# Designing a nanobody against a viral Holliday junction resolvase

Our target is a Holliday junction resolvase from the Rudiviridae, an enzyme that cuts four-way DNA junctions. The site we are looking at spans part of a helix, a neighbouring strand and nearby loops.

The target sequence: MKNFRASGKYYEYKALDFLKQNGFFALRIPVSGTGKQPLPDIIAVRENTIYPIEVKSTSKNRIVIDDFQINKLFEFCKILSFCNCKPAILVFFKKYKNVILQEVYRNERTEIYFKK

The starting nanobody: QVQLVESGGGLVQAGGSLRLSCAASGFSVSTNVMAWYRQAPGKEREWVAAIDGRSGSTRYADSVKGRFTISRDNAKNTVYLQMNSLKPEDTAVYYCNVLKDNRGRIAQQYWGQGTQVTVSA

Here is the predicted structure of the unmutated complex.
């Protein structure tokens, strides 16, 4: 099992800046700490779509996203039932100094990889 | 294949102006968010400005507002950064960037090679 330190507050702020710089209106949701509510790290909007986003970072060229994390984002979308809500993961690939923003779906294995 | 080629950098005195160009291929600037970043020696790469290809709306870092203007020419598939009232602290390598959707569900950054801007006191 790969054991990197959690992304932490630093990468959440980097993600917020990245999203705003790329045309999203974005807000960081402070860490609840409990996990009781299905709150994403960031909520972002561009055009007519709302993106609940989890932020990850890795030193590798790939990361597998736990179904629990994906389901959490879809649970958040339920409160936005009148909106186009698209869960996504934003991954900082630290070694490559690059990022991927990828939409995710229920019942799919989600592997996010960086290929130059 | 995505490719970004910057040009227009050089040496200029403080208070002067430069215009950077970014020629894009493999995608259309008219449907993507294009941005300029810069990196001074020993510092992290920082965002400077962006233009939304669809709407034409622009955004700027506070440090450059009122001095820099991002624009585009869709026919030439090119993005520009007009830099006026340059200061020594604007000295950096300037990079063109796009956040491009590669497969309809994935957005990834692509970078140019950069162009050096040096502002002398």

Numbering is sequential along each chain, rather than by an antibody scheme. Every structure and every effect on binding here comes from computation, not experiment. Each step alters the running best and is compared with it.

## 1. Alanine 107 to valine

We begin in the binder's CDR3 with alanine 107 to valine, and predicted binding is reduced. Alanine pairs its backbone with the target's Leu101, whereas the valine variant cannot be placed reliably. A side chain that branches so near the backbone may be awkward here. We keep the starting design.

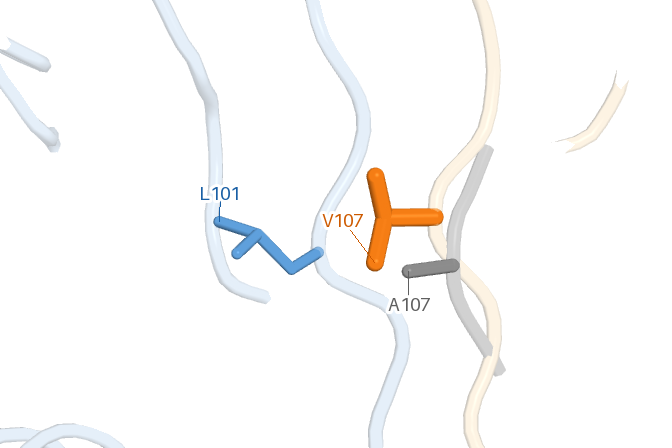
Alanine 107 to valine beside the target's Leu101, with the old side chain gray, the new one orange and target residues blue. Each close-up shows one of several predicted models, with close polar atoms joined by dashes; the text goes by what most predictions agree on, which may be fewer bonds.

## 2. Arginine 105 to glycine

Also in CDR3, arginine 105 to glycine is predicted to boost binding. Arginine rests against the target's Tyr105, while glycine makes a backbone hydrogen bond with the target's Glu103. Its flexibility probably lets the loop settle along the strand, although the binder's Gln108 loses touch with the target's Ile100. This becomes the running best.

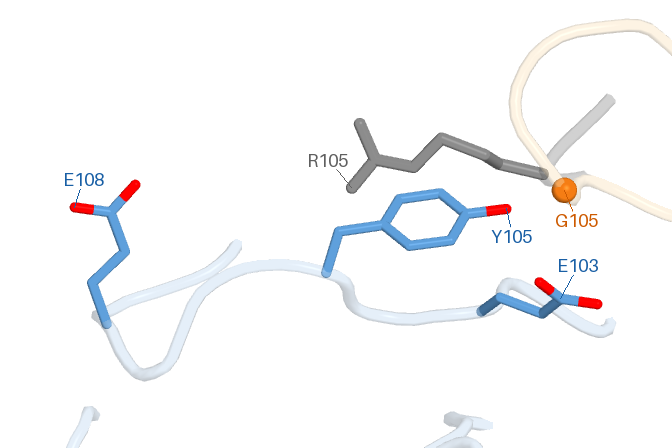
Arginine 105 to glycine, with the target's Glu103, Tyr105 and Glu108.

## 3. Leucine 99 to arginine, glycine 105 to phenylalanine

Two CDR3 mutations, leucine 99 to arginine and glycine 105 to phenylalanine, together rank far lower. Leucine sits against the target's Phe18 and Asn22, and glycine pairs with its Glu103; the variant has no dependable pose. Either charge beside an aromatic ring or bulk in the loop could be responsible.

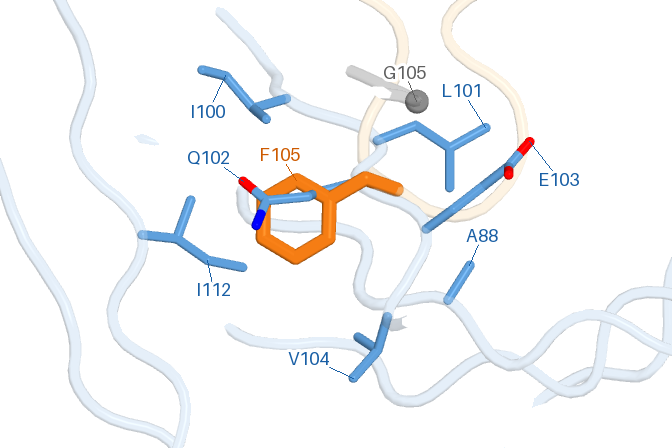
Glycine 105 to phenylalanine, overlaid on the earlier pose near the target's Ile100 through Val104.

## 4. Isoleucine 106 to phenylalanine, alanine 107 to valine

With isoleucine 106 to phenylalanine and alanine 107 to valine in CDR3, the design is predicted to bind much more weakly. Isoleucine touches the target's Gln102, and phenylalanine adds Ile100 and Lys115. Valine keeps the backbone bond to the target's Leu101. These contacts don't explain the drop, though valine also ranks worse on its own.

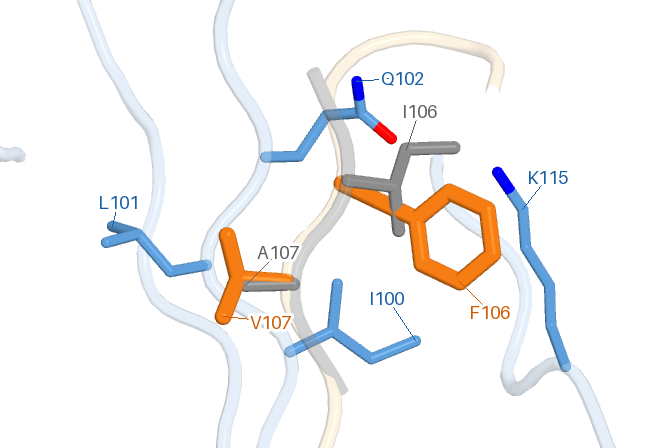
Isoleucine 106 to phenylalanine and alanine 107 to valine, with the target's Ile100, Leu101, Gln102 and Lys115.

## 5. Arginine 59 to lysine, glycine 105 to aspartate

Next come arginine 59 to lysine in CDR2 and glycine 105 to aspartate in CDR3. Predicted binding is sharply reduced. The original residues hydrogen-bond to the backbones of the target's Lys20 and Glu103, respectively, and the variant's position is uncertain. Lysine may fall short, or aspartate may repel the glutamate.

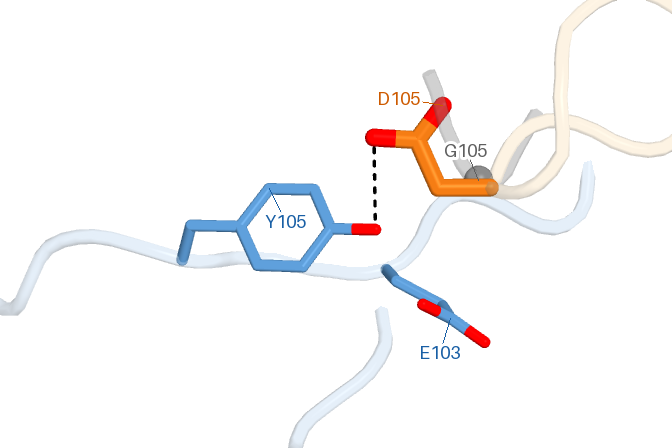
Glycine 105 to aspartate, with the target's Glu103 and Tyr105.

## 6. Valine 33 to leucine, aspartate 101 to tyrosine

Combining valine 33 to leucine in CDR1 with aspartate 101 to tyrosine in CDR3 ranks worse. Leucine, like valine, touches the target's Asn22. Tyrosine replaces a salt bridge to the target's Arg46 with a hydrogen bond and packing, while the binder's Asp52 comes near the target's Glu47. Poorer charge matching is a plausible cause.

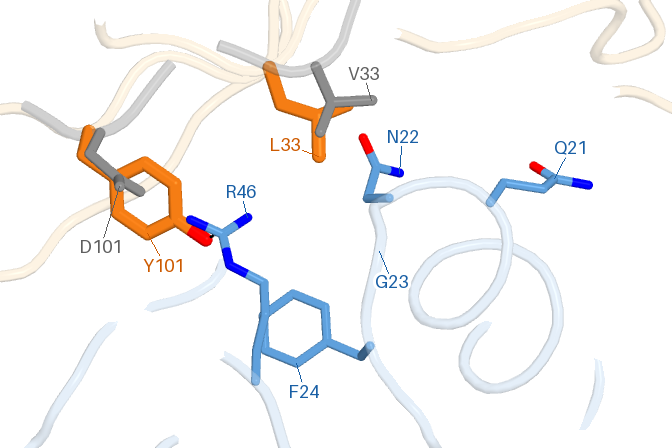
Valine 33 to leucine and aspartate 101 to tyrosine, with the target's Asn22, Phe24 and Arg46.

## 7. Leucine 99 to valine

On its own, leucine 99 to valine in CDR3 is predicted to diminish binding greatly. Leucine lies against the target's Phe18 and Asn22, and with valine no convincing complex emerges. The shorter side chain probably cannot fill that space.

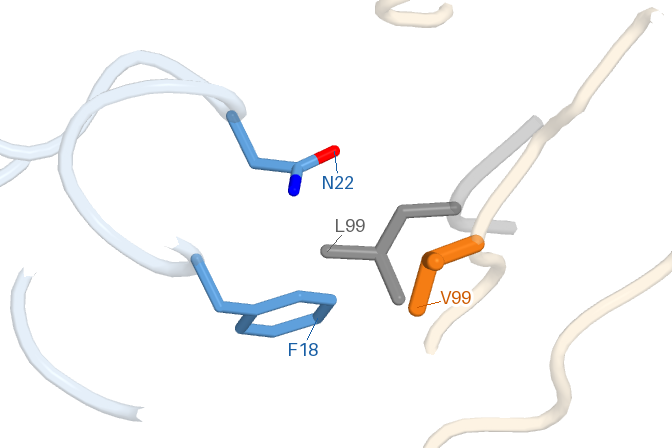
Leucine 99 to valine, overlaid on the earlier pose beside the target's Phe18 and Asn22.

## 8. Glycine 104 to arginine, glycine 105 to serine

The CDR3 pair glycine 104 to arginine and glycine 105 to serine ranks far worse. Where Gly104 only grazes the target, arginine meets its Tyr105, forms a salt bridge with its Glu108 and takes over the backbone bond to its Glu103. Serine makes little contact.

The binder's Ile106 moves from the target's Gln102 to Leu101 and Tyr51, and the binder's Val33 leaves the target's Asn22. The loop seems to have slipped along the strand, at a cost the new contacts don't repay.

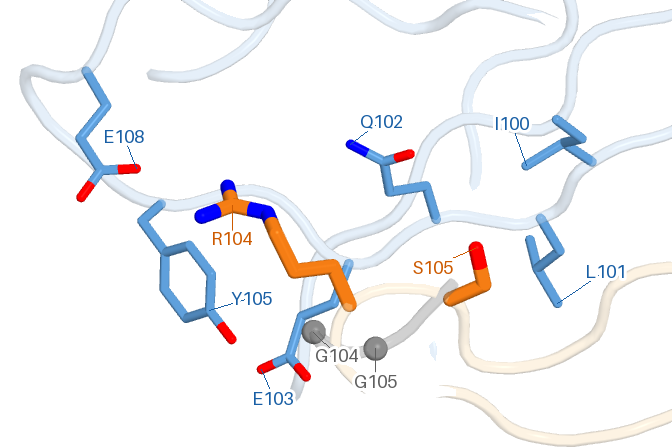
Glycine 104 to arginine and glycine 105 to serine, with the target's Leu101, Glu103, Tyr105 and Glu108.

## 9. Arginine 59 to lysine, leucine 99 to methionine

Arginine 59 to lysine in CDR2, with leucine 99 to methionine in CDR3, is predicted to bind far more weakly. The original residues grip the target's helix at Lys20, Phe18 and Asn22, and the variant finds no reliable pose. Both mutations look conservative, so shape may matter here, but we cannot separate their effects.

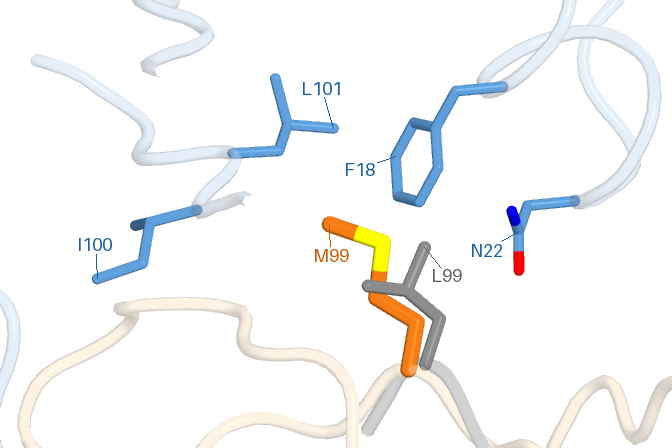
Leucine 99 to methionine, with the target's Phe18, Asn22, Ile100 and Leu101.

## 10. Arginine 59 to tyrosine, glutamine 108 to leucine

Now we take arginine 59 to tyrosine in CDR2 and glutamine 108 to leucine in CDR3, and the design ranks much lower. Arginine bonds to the backbone of the target's Lys20, and glutamine leans on its Phe114. The variant cannot be placed with confidence. Losing either long, polar side chain could account for that.

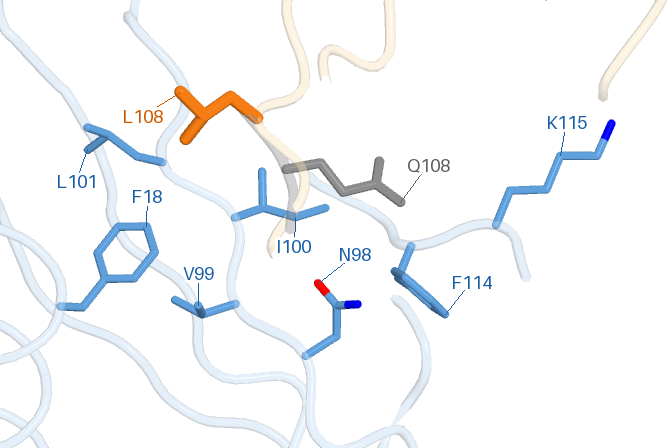
Glutamine 108 to leucine, with the target's Ile100, Phe114 and Lys115.

## 11. Glycine 105 to histidine

Predicted binding is reduced by glycine 105 to histidine in CDR3. Histidine keeps the backbone bond to the target's Glu103, touches Glu103 and Tyr105, and hydrogen-bonds to the latter. Since extra contacts don't help, glycine's advantage may lie in its backbone freedom.

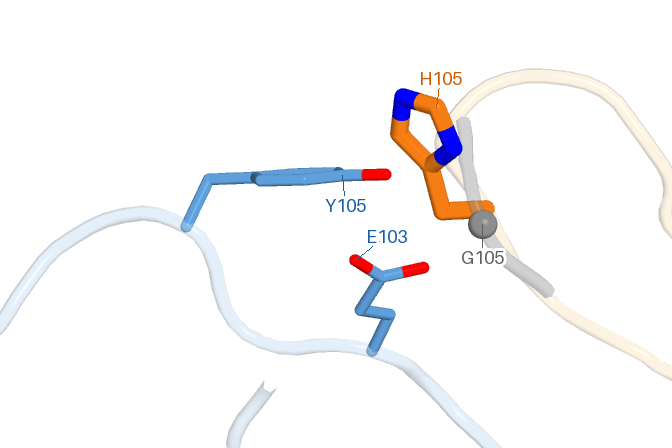
Glycine 105 to histidine, with the target's Glu103 and Tyr105.

## 12. Isoleucine 106 to leucine, alanine 107 to lysine

Together in CDR3, isoleucine 106 to leucine and alanine 107 to lysine are predicted to boost binding. Leucine touches the target's Ile100 as well as Gln102. Lysine keeps the backbone bond to the target's Leu101 and adds packing there, despite the like charge of the target's Arg46 nearby.

The binder's Gly104 gains a hydrogen bond to the target's Gln102, and the binder's Gln108 reaches the target's Ile100 and Lys115 backbone. A snugger fit along the strand seems likely. Both mutations enter the running best.

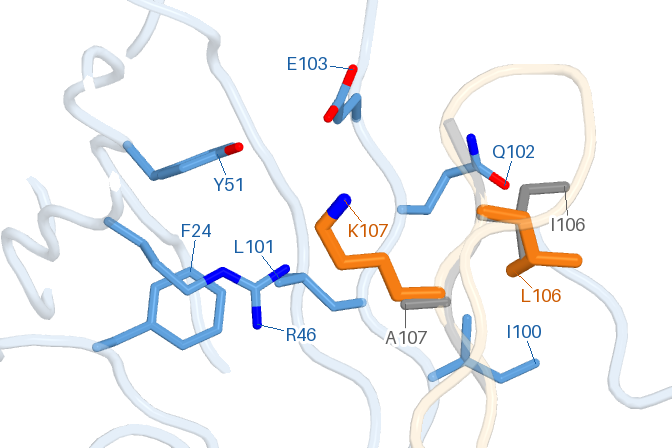
Isoleucine 106 to leucine and alanine 107 to lysine, with the target's Arg46, Ile100, Leu101 and Gln102.

## 13. Arginine 54 to tyrosine, glycine 105 to arginine

Arginine 54 to tyrosine in CDR2, alongside glycine 105 to arginine in CDR3, ranks lower. Tyrosine gives up a salt bridge with the target's Glu47 and finds no lasting partner. The new arginine keeps the backbone bond to the target's Glu103 and adds a salt bridge there, but approaches the target's Lys86. The lost bridge, repulsion or a stiffer loop could each contribute.

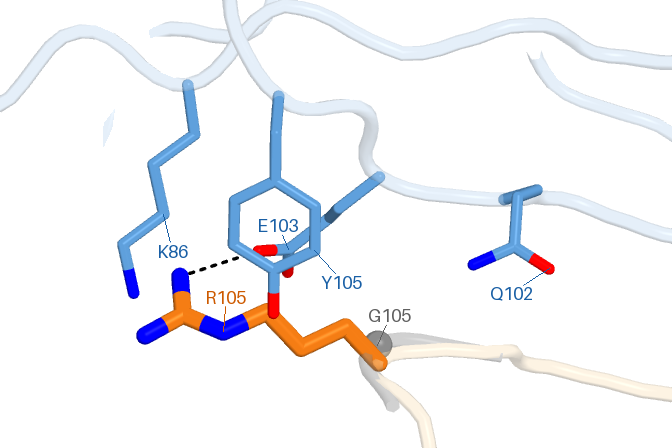
Glycine 105 to arginine, with the target's Lys86, Gln102, Glu103 and Tyr105.

## 14. Valine 33 to alanine, leucine 106 to glycine

With valine 33 to alanine in CDR1 and leucine 106 to glycine in CDR3, predicted binding is greatly reduced. Alanine lets go of the target's Asn22. Glycine trades packing against the target's Ile100 and Gln102 for a hydrogen bond to Gln102. The binder's Gly105 and Arg54 also lose their bonds to the target, suggesting that trimming these side chains unsettles the wider interface.

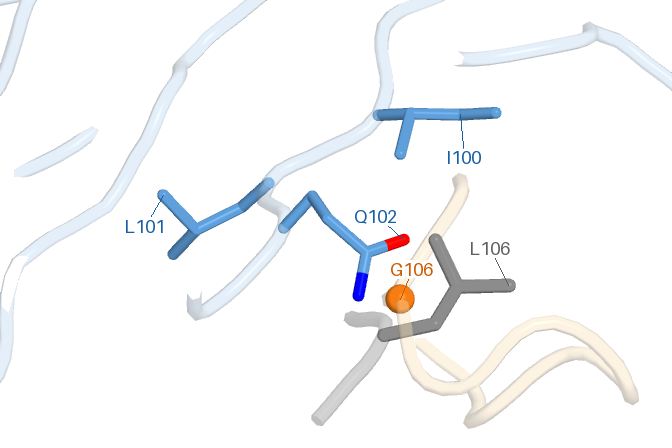
Leucine 106 to glycine, with the target's Ile100, Leu101 and Gln102.

## 15. Leucine 99 to phenylalanine, leucine 106 to threonine

Two CDR3 mutations, leucine 99 to phenylalanine and leucine 106 to threonine, give a design predicted to bind more tightly. Phenylalanine keeps contact with the target's Phe18 and Asn22, perhaps filling the space more fully. Threonine exchanges packing for a hydrogen bond to the target's Gln102.

The binder's Gln109 now touches the target's Val99, while the binder's Gly105 loses a bond to the target's Tyr105. Neither mutation can take sole credit, and both join the running best.

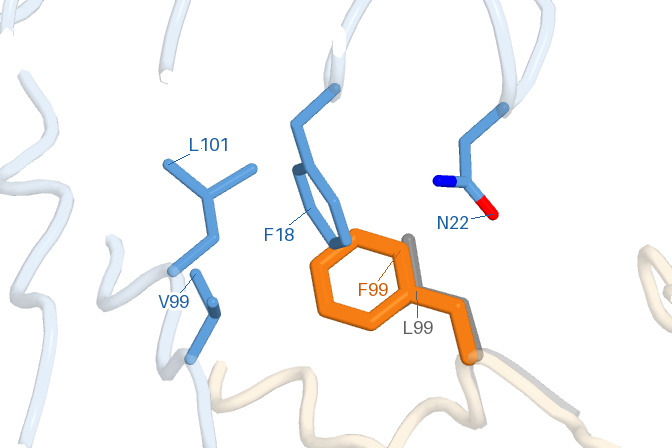
Leucine 99 to phenylalanine, with the target's Phe18, Asn22, Val99 and Leu101.

## 16. Glutamine 109 to leucine

After glutamine 109 to leucine in CDR3, predicted binding is essentially unchanged. Both residues touch the target's Phe18 and Val99 and bond to its Asn98 through their backbone, so the glutamine amide appears dispensable. Leucine adds some packing against Asn98, but the running best keeps glutamine.

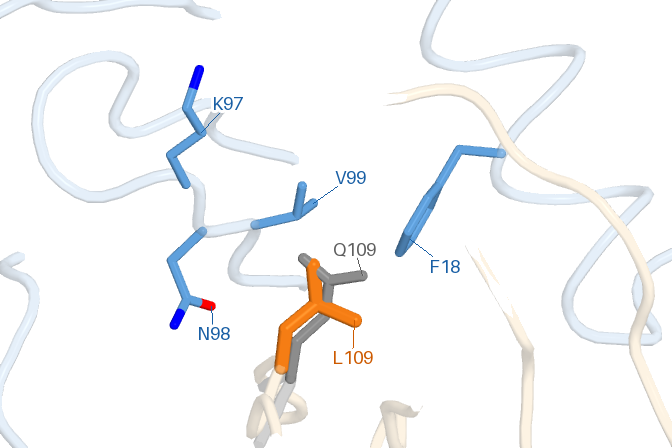
Glutamine 109 to leucine, with the target's Phe18, Lys97, Asn98 and Val99.

## 17. Valine 33 to glutamate

Valine 33 to glutamate in CDR1 ranks far worse. Valine nestles against the target's Asn22, whereas the glutamate variant has no trustworthy pose. A longer, charged side chain may be hard to accommodate against the helix.

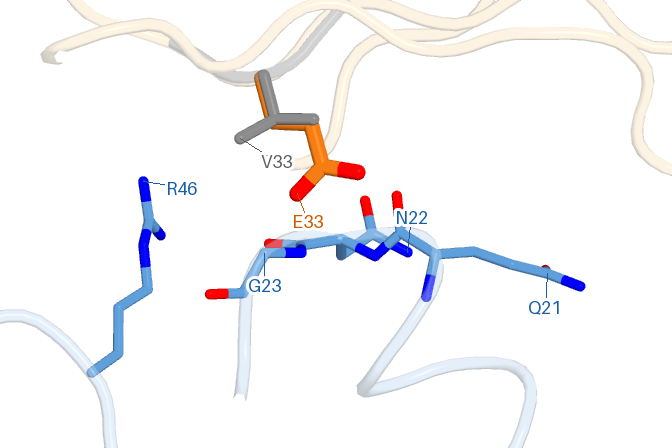
Valine 33 to glutamate, overlaid on the earlier pose near the target's Gln21, Asn22, Gly23 and Arg46.

## What this target wants

The overall best comes from step 15 and carries Phe99, Gly105, Thr106 and Lys107. It ranks far higher than the start, with a confidently modelled interface.

Its sequence: QVQLVESGGGLVQAGGSLRLSCAASGFSVSTNVMAWYRQAPGKEREWVAAIDGRSGSTRYADSVKGRFTISRDNAKNTVYLQMNSLKPEDTAVYYCNVFKDNRGGTKQQYWGQGTQVTVSA

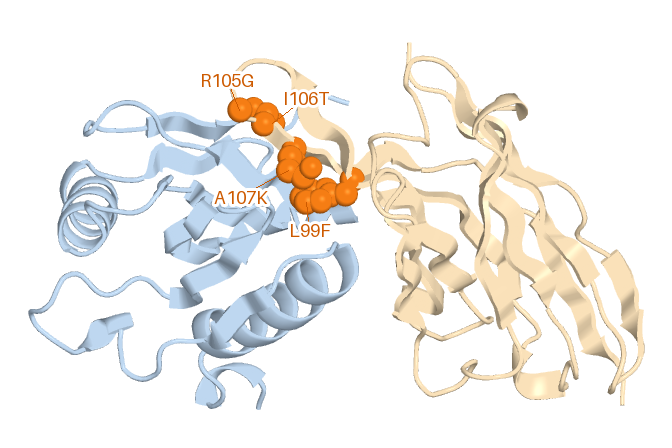
The final complex, with the target pale blue, the binder pale orange and side chains that differ from the start as orange spheres.

The predictions favor a CDR3 that runs along the target's strand, with binder positions 105, 107 and 109 making backbone bonds to the target's Glu103, Leu101 and Asn98. In the binder, they favor glycine at 105 and, as introduced in pairs, threonine at 106 and lysine at 107. Gln108 supports this stretch, and 109 accepts glutamine or leucine.

On the helix, they favor a large hydrophobic side chain at binder position 99 against the target's Phe18, and compact valine at 33 against its Asn22. The binder's Trp47 rests on the target's Gln21, and Arg59 bonds to the target's Lys20 backbone, though Arg59 is only ever replaced alongside another mutation.

In the binder, the predictions argue against valine at 99 or 107, glutamate at 33 and side chains at 105, even those that add contacts.